# Nanobody substitutions at a helical surface of an ArsR family regulator

The surface covered by the nanobody is mostly helical, with leucine, alanine and threonine side chains set among polar groups that include a glutamate and several arginines. It belongs to the target, a DNA-binding transcriptional regulator of the ArsR family from Actinomycetes. All structures and outcomes here are computed predictions, and real binding may differ.

Target sequence: MGHGVEGRTAPAASLDPVSAVKVAETLQALASPNRLLILTRLRQSPCTVTDLSAAVGMEQPAVSNQLRLLRTLGLVAGDRSGRNIVYRLYDGHVAQLLDEAVYHIEHLRLGARDVG

Starting nanobody: QVQLQESGGGLVQAGGSLRLSCAASGFTVSINIMGWYRQAPGKEREFVAWITSSGNTDYADSVKGRFTISRDNAKNTVYLQMNSLKPEDTAVYYCARLLLGYPGIEYYWGQGTQVTVSS

Computed backbone of the complex, before any changes:
Amino acid sequence: MGHGVEGRTAPAASLDPVSAVKVAETLQALASPNRLLILTRLRQSPCTVTDLSAAVGMEQPAVSNQLRLLRTLGLVAGDRSGRNIVYRLYDGHVAQLLDEAVYHIEHLRLGARDVG
Amino acid sequence: QVQLQESGGGLVQAGGSLRLSCAASGFTVSINIMGWYRQAPGKEREFVAWITSSGNTDYADSVKGRFTISRDNAKNTVYLQMNSLKPEDTAVYYCARLLLGYPGIEYYWGQGTQVTVSS
């Protein structure tokens, strides 16, 4: 993988204390296996609460509650389609954040000479 | 010791207004996700509003446009301004701190304050 930090524009401003709290809240939302499973399923394609419930093995009310939190935090968006809401990742930045986290873990496994 | 103390509930006529307060101790409101929930007799506790550390808010559809959640960081207090109250808003209102834990969302609840809206 040739995708280091070269060729990427760093964020324009340094992180001040107020912005640090906001970034930390977003990252704290990702520090849950269930929320990560919901987000990575949405990374594949938009879907409904019913589809997510089946994919992650959670009851629909619990999935709905997680989605409300994720929407409030700007990590997912929902659009009405008839009687259902179809959820998706908020934007490409959220998708890239998830991809980099997965890639990093896979890189550590391969680069640490894991023979198993 | 974490504590949440709600106040400001009472009896009000339909169309009236109330402002609920939630004074917090043992943690800092401004760096937590705080919310209001309500529970009518014989019903499950339901979401009313959330405010995140960044100030983003969300509301239940039934209260959008009528209720506003806010906070005062200097007083470590969360508010719920309730306007255009209806009899169906009658409930015990609970302040909550949301804990973003595994496997889901955990809540620390206050004691609740009664709101009664007469027709």

Numbering is sequential along each chain and follows no antibody scheme. At the start, the binder's CDR2 lays Trp50 against target Arg68, Leu69 and Thr72, while its Ser53 hydrogen-bonds to target Glu25. Binder Asp58 and Asp61 form salt bridges with target Arg71 and Arg80, respectively. In CDR3, Leu100 rests on target Gln28, Ala29 and Leu69.

## 1. Position 105

Leucine in place of Ile105 in CDR3 is predicted to be neutral. Isoleucine lies against target Gln66 and Leu69; its isomer keeps these contacts and also reaches target Asn65, while binder Thr52 loses its packing with target Thr72. The starting sequence remains the working design.

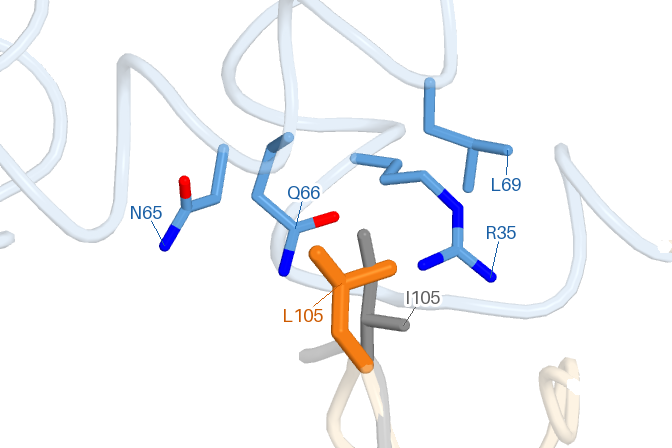
Leucine (orange) in place of Ile105 (gray), with target Asn65, Gln66 and Leu69 in blue. In every panel, a dashed line is a polar contact in that particular model; the discussion ignores those that don't recur across predictions.

## 2. Position 52

With valine in place of Thr52 in CDR2, computed binding goes up. Both side chains sit against target Thr72 and Leu73, but valine has a methyl where threonine has a hydroxyl, which probably suits this largely nonpolar spot. Nearby, binder Trp50 gains a hydrogen bond to target Thr72, and binder Asn56 bonds to that residue's backbone. Val52 is carried forward.

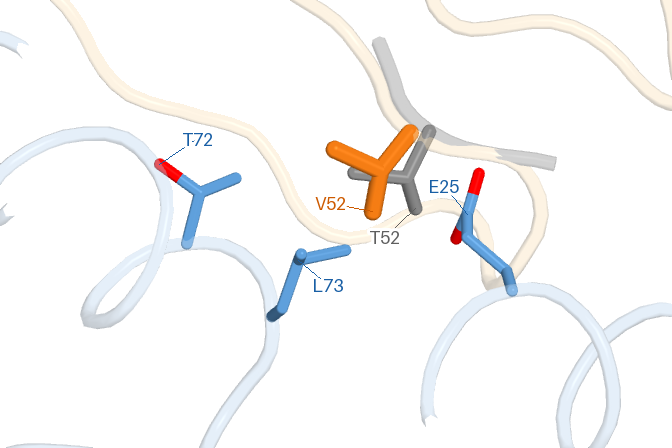
Valine in place of Thr52, beside target Glu25, Thr72 and Leu73.

## 3. Position 52

Tyrosine in place of Val52 is predicted to be strongly deleterious. Whereas valine fits against target Thr72 and Leu73, this variant cannot be placed reliably on the target, so its contacts are unknown. The aromatic ring may simply be too large for the space. Val52 stays.

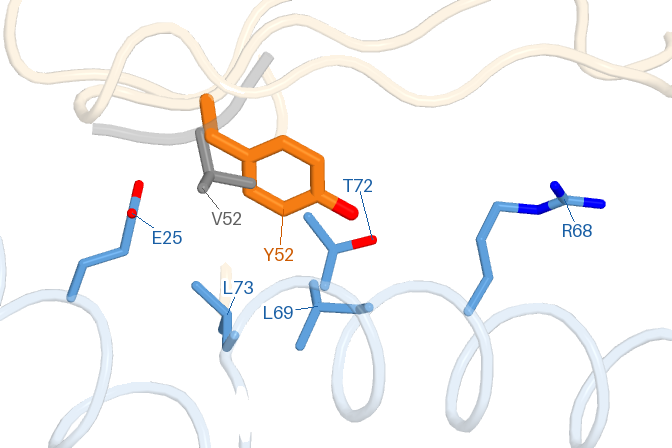
Tyrosine in place of Val52, with target Glu25, Leu69, Thr72 and Leu73.

## 4. Position 103

Serine in place of Pro103 in CDR3 is predicted to stabilize the complex. Proline's backbone hydrogen-bonds to target Ser32, while serine only grazes target Asn34. However, the backbone of binder Tyr102 now bonds to target Ser32, and that of binder Gly101 to target Arg35. Removing the proline ring plausibly lets the loop settle differently. The working design takes Ser103.

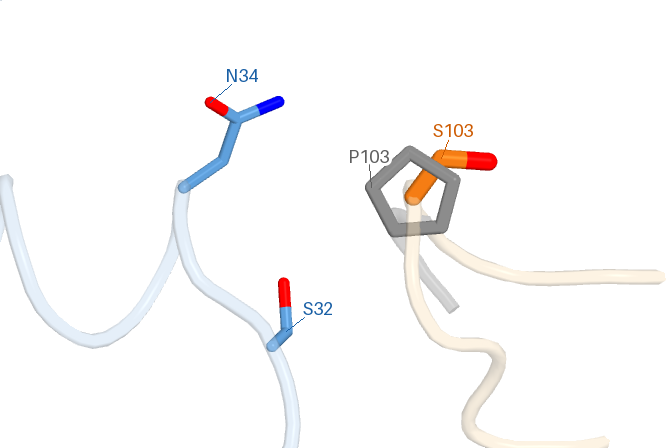
Serine in place of Pro103, near target Ser32 and Asn34.

## 5. Positions 53, 57 and 105

This variant has isoleucine in place of both Ser53 and Thr57, and leucine in place of Ile105; predicted affinity increases. Ile53 trades a side-chain hydrogen bond to target Glu25 for packing and keeps its backbone bond. Binder Ser54 now hydrogen-bonds to that glutamate through side chain and backbone, and binder Val52 leans on it.

Position 57 stays marginal, Leu105 makes only slight contact, and binder Ile31, Ile33 and Gly101 lose interactions. A closer CDR2 fit around target Glu25 may outweigh these losses, though no substitution is isolated. All three are kept.

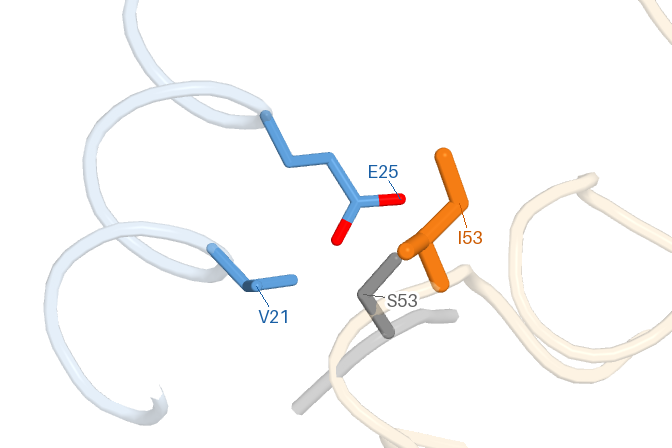
Isoleucine in place of Ser53, with target Val21 and Glu25.

## 6. Position 58

Computed binding goes down with glutamine in place of Asp58. The CDR2 aspartate forms salt bridges with target Arg68 and Arg71, whereas glutamine retains only the packing against target Thr72. Binder Leu100 also slips off target Ala29. The likely cause is the loss of negative charge beside the arginines, and Asp58 is retained.

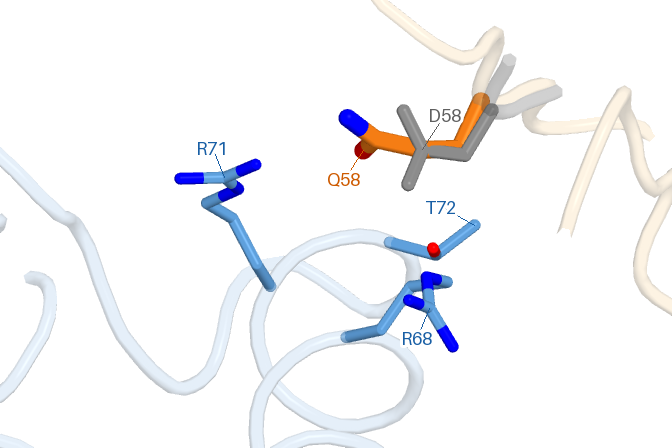
Glutamine in place of Asp58, beside target Arg68, Arg71 and Thr72.

## 7. Positions 54, 100 and 101

Glutamate in place of Ser54, with histidine in place of both Leu100 and Gly101, is predicted to destabilize the complex greatly. Glu54 gives up serine's side-chain hydrogen bond to target Glu25 and brings a like charge close to it. His100 keeps target Gln28 and Leu69 but loses Ala29, and His101 remains peripheral. Charge repulsion and a more polar residue at 100 could both contribute. None is kept.

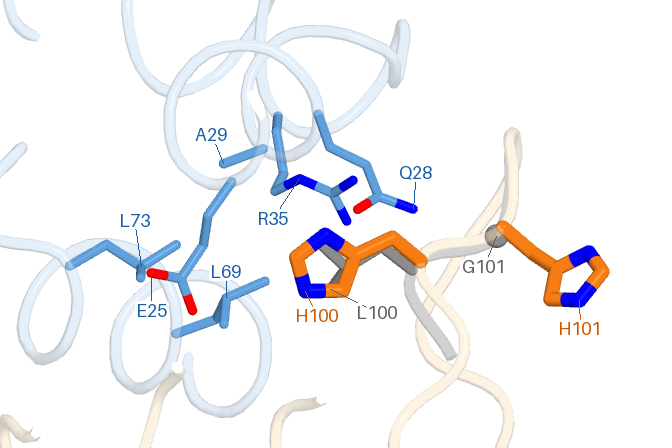
Histidines in place of Leu100 and Gly101, with target Gln28, Ala29, Arg35 and Leu69.

## 8. Position 50

Methionine in place of Trp50 leaves predicted affinity about the same. It covers target Arg68, Leu69 and Thr72 as tryptophan does, without the hydrogen bond to the threonine. Meanwhile, the backbone of binder Gly101 bonds to target Arg35, and binder Leu105 settles on target Leu69. Nonpolar coverage may matter more here than the ring itself. Trp50 stays.

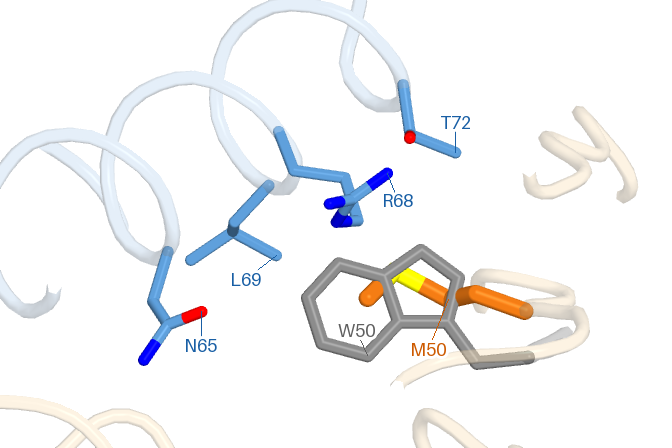
Methionine in place of Trp50, with target Arg68, Leu69 and Thr72.

## 9. Position 105

With glutamine in place of Leu105, predicted affinity decreases sharply. Leucine only brushes the target, while glutamine hydrogen-bonds to target Asn65 and lies against Leu69. Binder Ile31 and Gly101 also gain contacts, although Ser54 loses its side-chain bond to target Glu25. These contacts do not explain so large a drop. Since isoleucine and leucine both serve here, shielding a polar amide from water may be costly. Leu105 remains.

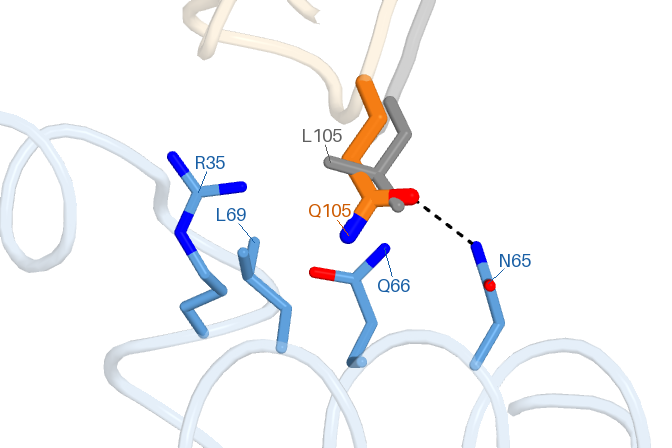
Glutamine in place of Leu105, near target Asn65, Gln66 and Leu69.

## 10. Positions 33, 54 and 107

Histidine in place of Ile33, arginine in place of Ser54 and glutamine in place of Tyr107 are together predicted to be highly deleterious. His33 in CDR1 gains a hydrogen bond to target Glu25. Arg54 forms a salt bridge with the same glutamate and bonds to target Thr26 and the Leu73 backbone, while position 107 stays marginal.

Elsewhere, binder Trp50 loses its hydrogen bond to target Thr72, and binder Asp58 its bridge to target Arg68. The new polar contacts may come at the expense of the overall CDR2 fit. The variant is dropped.

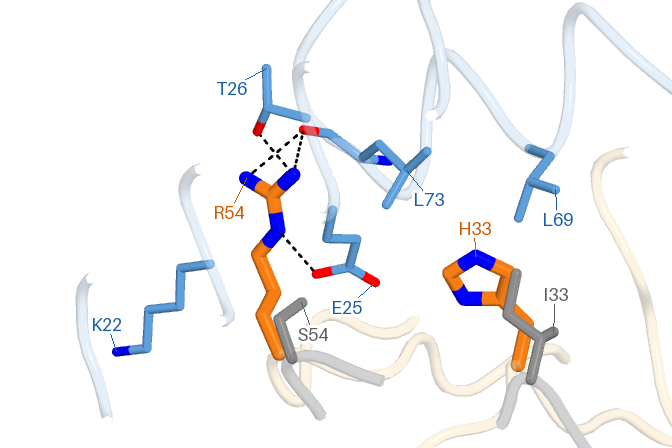
Arginine in place of Ser54 and histidine in place of Ile33, with target Lys22, Glu25, Thr26, Leu69 and Leu73.

## 11. Positions 31 and 98

Serine in place of Ile31 in CDR1, paired with isoleucine in place of Leu98 in CDR3, is predicted to be beneficial. Neither position has a consistent target contact before or after, and binder Leu100 loses target Ala29, so the contacts offer no explanation. Both substitutions enter the working design.

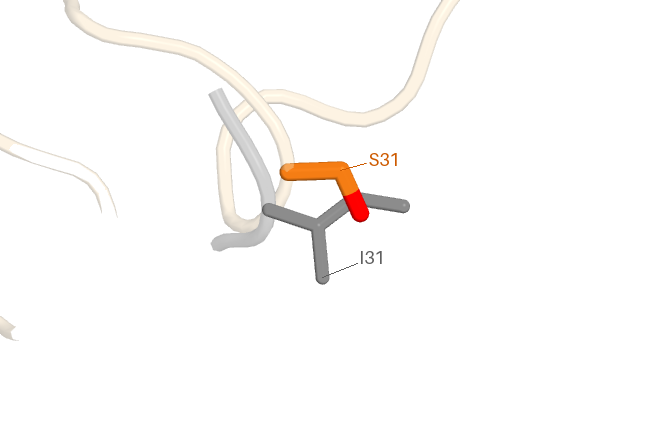
Serine in place of Ile31, with no target residue near enough to be drawn.

## 12. Positions 54, 101 and 104

Computed binding holds steady with glycine in place of Ser54, asparagine in place of Gly101 and glutamate in place of Gly104. Gly54 keeps the backbone bond to target Glu25 but loses the side-chain bond and the contact with target Lys22. Asn101 and Glu104 hardly engage the target, and binder Asp58 loses its bridge to target Arg68. The serine hydroxyl appears dispensable in this combination. The working design is unchanged.

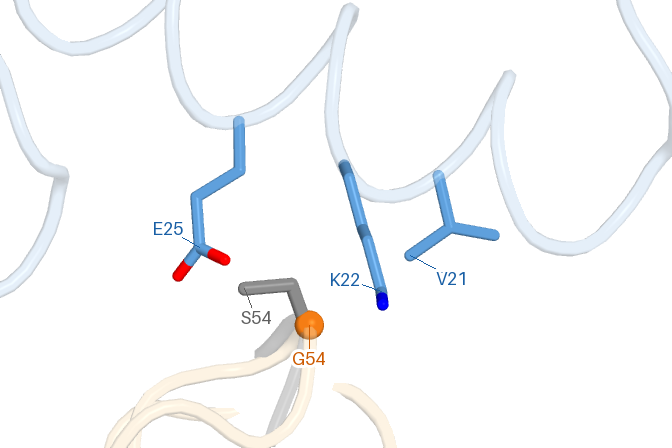
Glycine in place of Ser54, near target Val21, Lys22 and Glu25.

## 13. Position 56

Alanine in place of Asn56 in CDR2 is predicted to be neutral. Asparagine rests on target Thr72 and hydrogen-bonds to its backbone, whereas alanine scarcely reaches it. That bond may be worth little more than the bonds to water it replaces. Asn56 is retained.

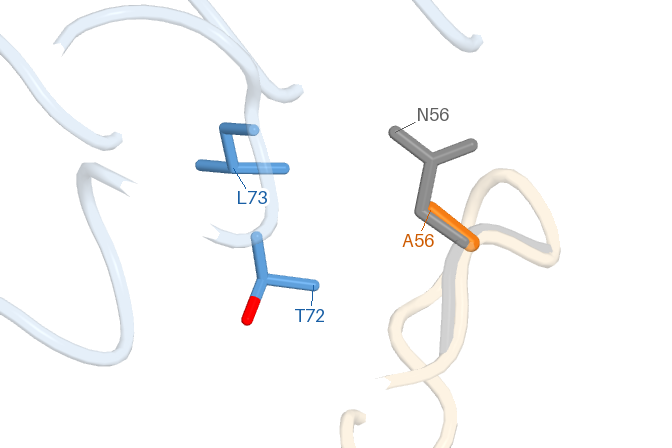
Alanine in place of Asn56, beside target Thr72 and Leu73.

## 14. Positions 56, 100 and 104

Alanine in place of Asn56, methionine in place of Leu100 and aspartate in place of Gly104 are jointly predicted to stabilize the complex. Met100 adds target Ala29 to leucine's contacts with target Gln28 and Leu69. Asp104 hydrogen-bonds to target Gln66, which glycine only skimmed, and the backbone of binder Ser103 bonds there too. Binder Asp58 loses its bridge to target Arg68.

Because Ala56 alone is neutral, the gain probably arises in CDR3, but it cannot be divided between Met100 and Asp104. All three substitutions are carried forward.

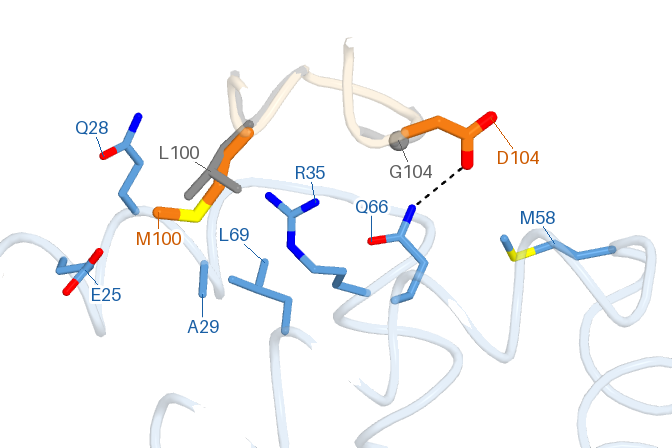
Methionine in place of Leu100 and aspartate in place of Gly104, with target Gln28, Ala29, Arg35, Gln66 and Leu69.

## 15. Positions 100 and 103

With leucine in place of Met100 and tyrosine in place of Ser103, predicted affinity is essentially unchanged. Leu100 gives up target Ala29, while Tyr103 keeps the backbone bonds to target Asn34 and Gln66 and adds packing against target Pro33. The effects may cancel, or both may be small. Met100 and Ser103 stay.

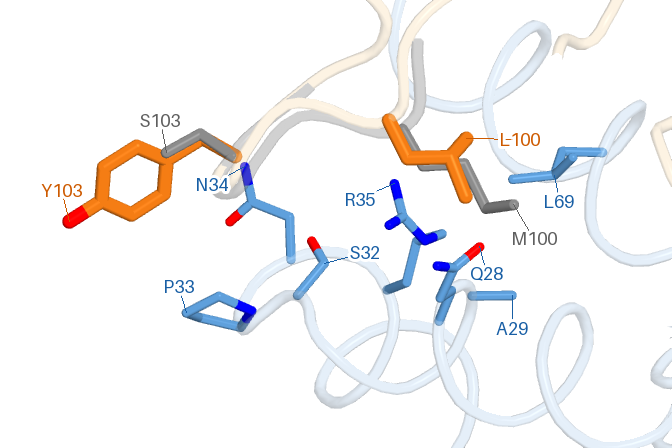
Leucine in place of Met100 and tyrosine in place of Ser103, with target Gln28, Ala29, Pro33, Asn34 and Leu69.

## 16. Positions 52, 54 and 102

Computed binding goes down steeply with asparagine in place of Val52 and arginine in place of both Ser54 and Tyr102. Asn52 bonds to the backbone of target Thr72 but loses valine's packing with target Glu25 and Leu73. Arg54 again forms a salt bridge with target Glu25, yet the backbone bonds from binder positions 53 and 54 to that residue vanish, as does the bond from Trp50 to target Thr72. Arg102 largely lets go of target Ser32 and Pro33. Either loop could account for the drop, and nothing is kept.

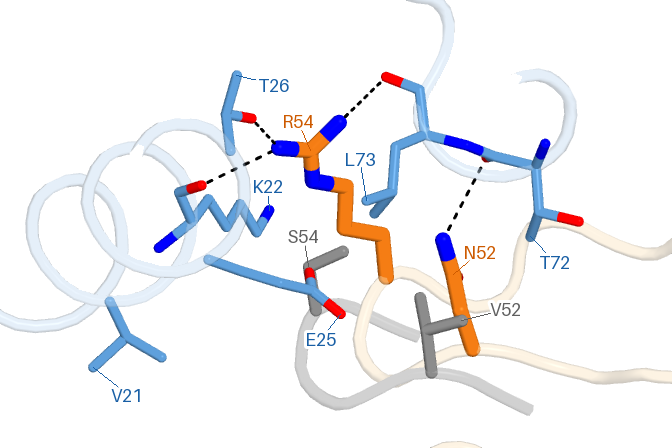
Arginine in place of Ser54 and asparagine in place of Val52, with target Lys22, Glu25, Thr26, Thr72 and Leu73.

## 17. Positions 53, 57 and 102

Predicted affinity decreases with tyrosine in place of Ile53, threonine in place of Ile57 and valine in place of Tyr102. Tyr53 holds on to target Glu25 and adds packing and a hydrogen bond with target Gln28, while position 57 remains marginal. Val102 keeps the backbone bond to target Ser32 but no longer covers Pro33, and binder Ser103 loses its bond to target Gln66. Aromatic rings often stack well on proline, so that loss is a plausible cause, though it is not tested alone. The variant is set aside.

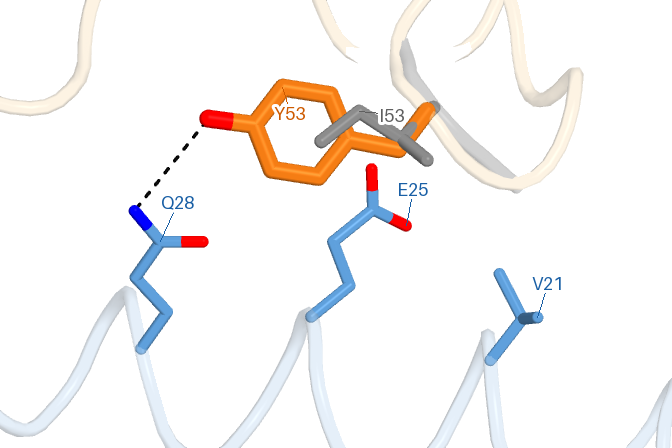
Tyrosine in place of Ile53, near target Val21, Glu25 and Gln28.

## 18. Positions 52, 102 and 103

Arginine in place of Val52, methionine in place of Tyr102 and glutamine in place of Ser103 are predicted to destabilize the complex severely. The new CDR3 residues preserve the old contacts. Arg52 keeps valine's partners and bonds to the backbone of target Thr72, but binder Trp50 loses its hydrogen bond to that threonine, and binder Ser54 its backbone bond to target Glu25. Crowding at 52 would fit variant 3, although the other substitutions may contribute. None is adopted.

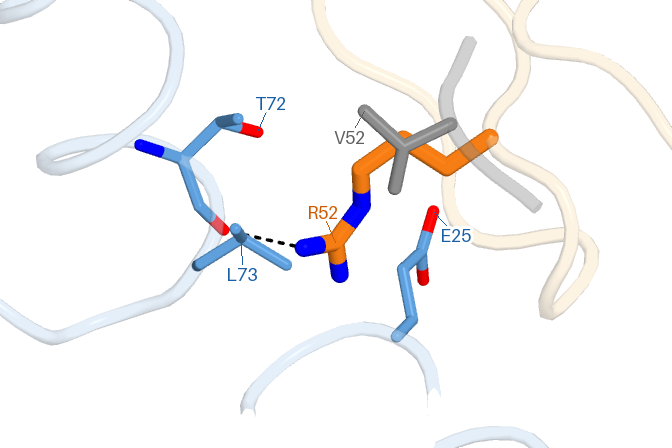
Arginine in place of Val52, beside target Glu25, Thr72 and Leu73.

## 19. Position 107

Methionine in place of Tyr107 leaves computed binding about level. The CDR3 tyrosine makes only glancing contact with target Asn65, and methionine has no lasting contact, suggesting that this position contributes little in the working design. Tyr107 stays.

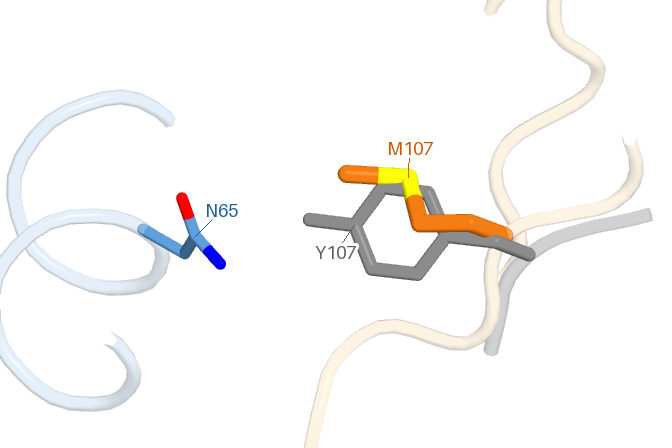
Methionine in place of Tyr107, with target Asn65.

## The resulting design

Variant 14 is the best design overall, with a confidently modelled interface and computed binding far above that of the starting nanobody. It differs from the start by Ser31, Val52, Ile53, Ala56, Ile57, Ile98, Met100, Ser103, Asp104 and Leu105.

Final nanobody: QVQLQESGGGLVQAGGSLRLSCAASGFTVSSNIMGWYRQAPGKEREFVAWIVISGAIDYADSVKGRFTISRDNAKNTVYLQMNSLKPEDTAVYYCARILMGYSDLEYYWGQGTQVTVSS

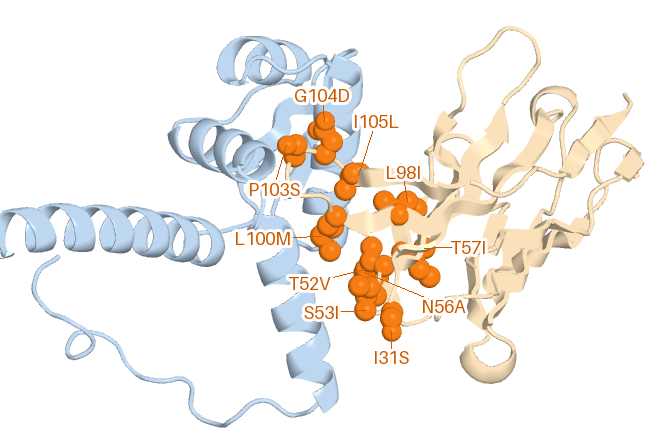
The whole final complex, with the target pale blue, the binder pale orange and the side chains that differ from the start as orange spheres.

## What the predictions favor against this target

In CDR2, the predictions favor a large nonpolar side chain at 50, tryptophan or methionine, over target Arg68, Leu69 and Thr72. Position 52 does best with compact, nonpolar valine against target Thr72 and Leu73, while the backbone at 53 and 54 holds target Glu25. Aspartate is favored at 58, where the bridge to target Arg71 persists and the one to Arg68 seems expendable. Framework Phe47 and Asp61 meet target Arg68 and Arg80, respectively, but neither is varied.

In CDR3, the favored pattern is methionine or leucine at 100 against target Gln28 and Leu69, tyrosine at 102 over target Pro33, and leucine or isoleucine at 105. Serine is preferred to proline at 103, where the bonds come from the backbone. Aspartate at 104, facing target Gln66, belongs to a combination predicted to be beneficial.

The predictions argue directly against tyrosine at 52 and glutamine at 58 or 105. Less directly, through combined substitutions, they disfavor asparagine or arginine at 52 and long charged side chains of either sign at 54. Added hydrogen bonds and salt bridges are a poor guide on this surface, since several variants gain them while predicted affinity falls sharply.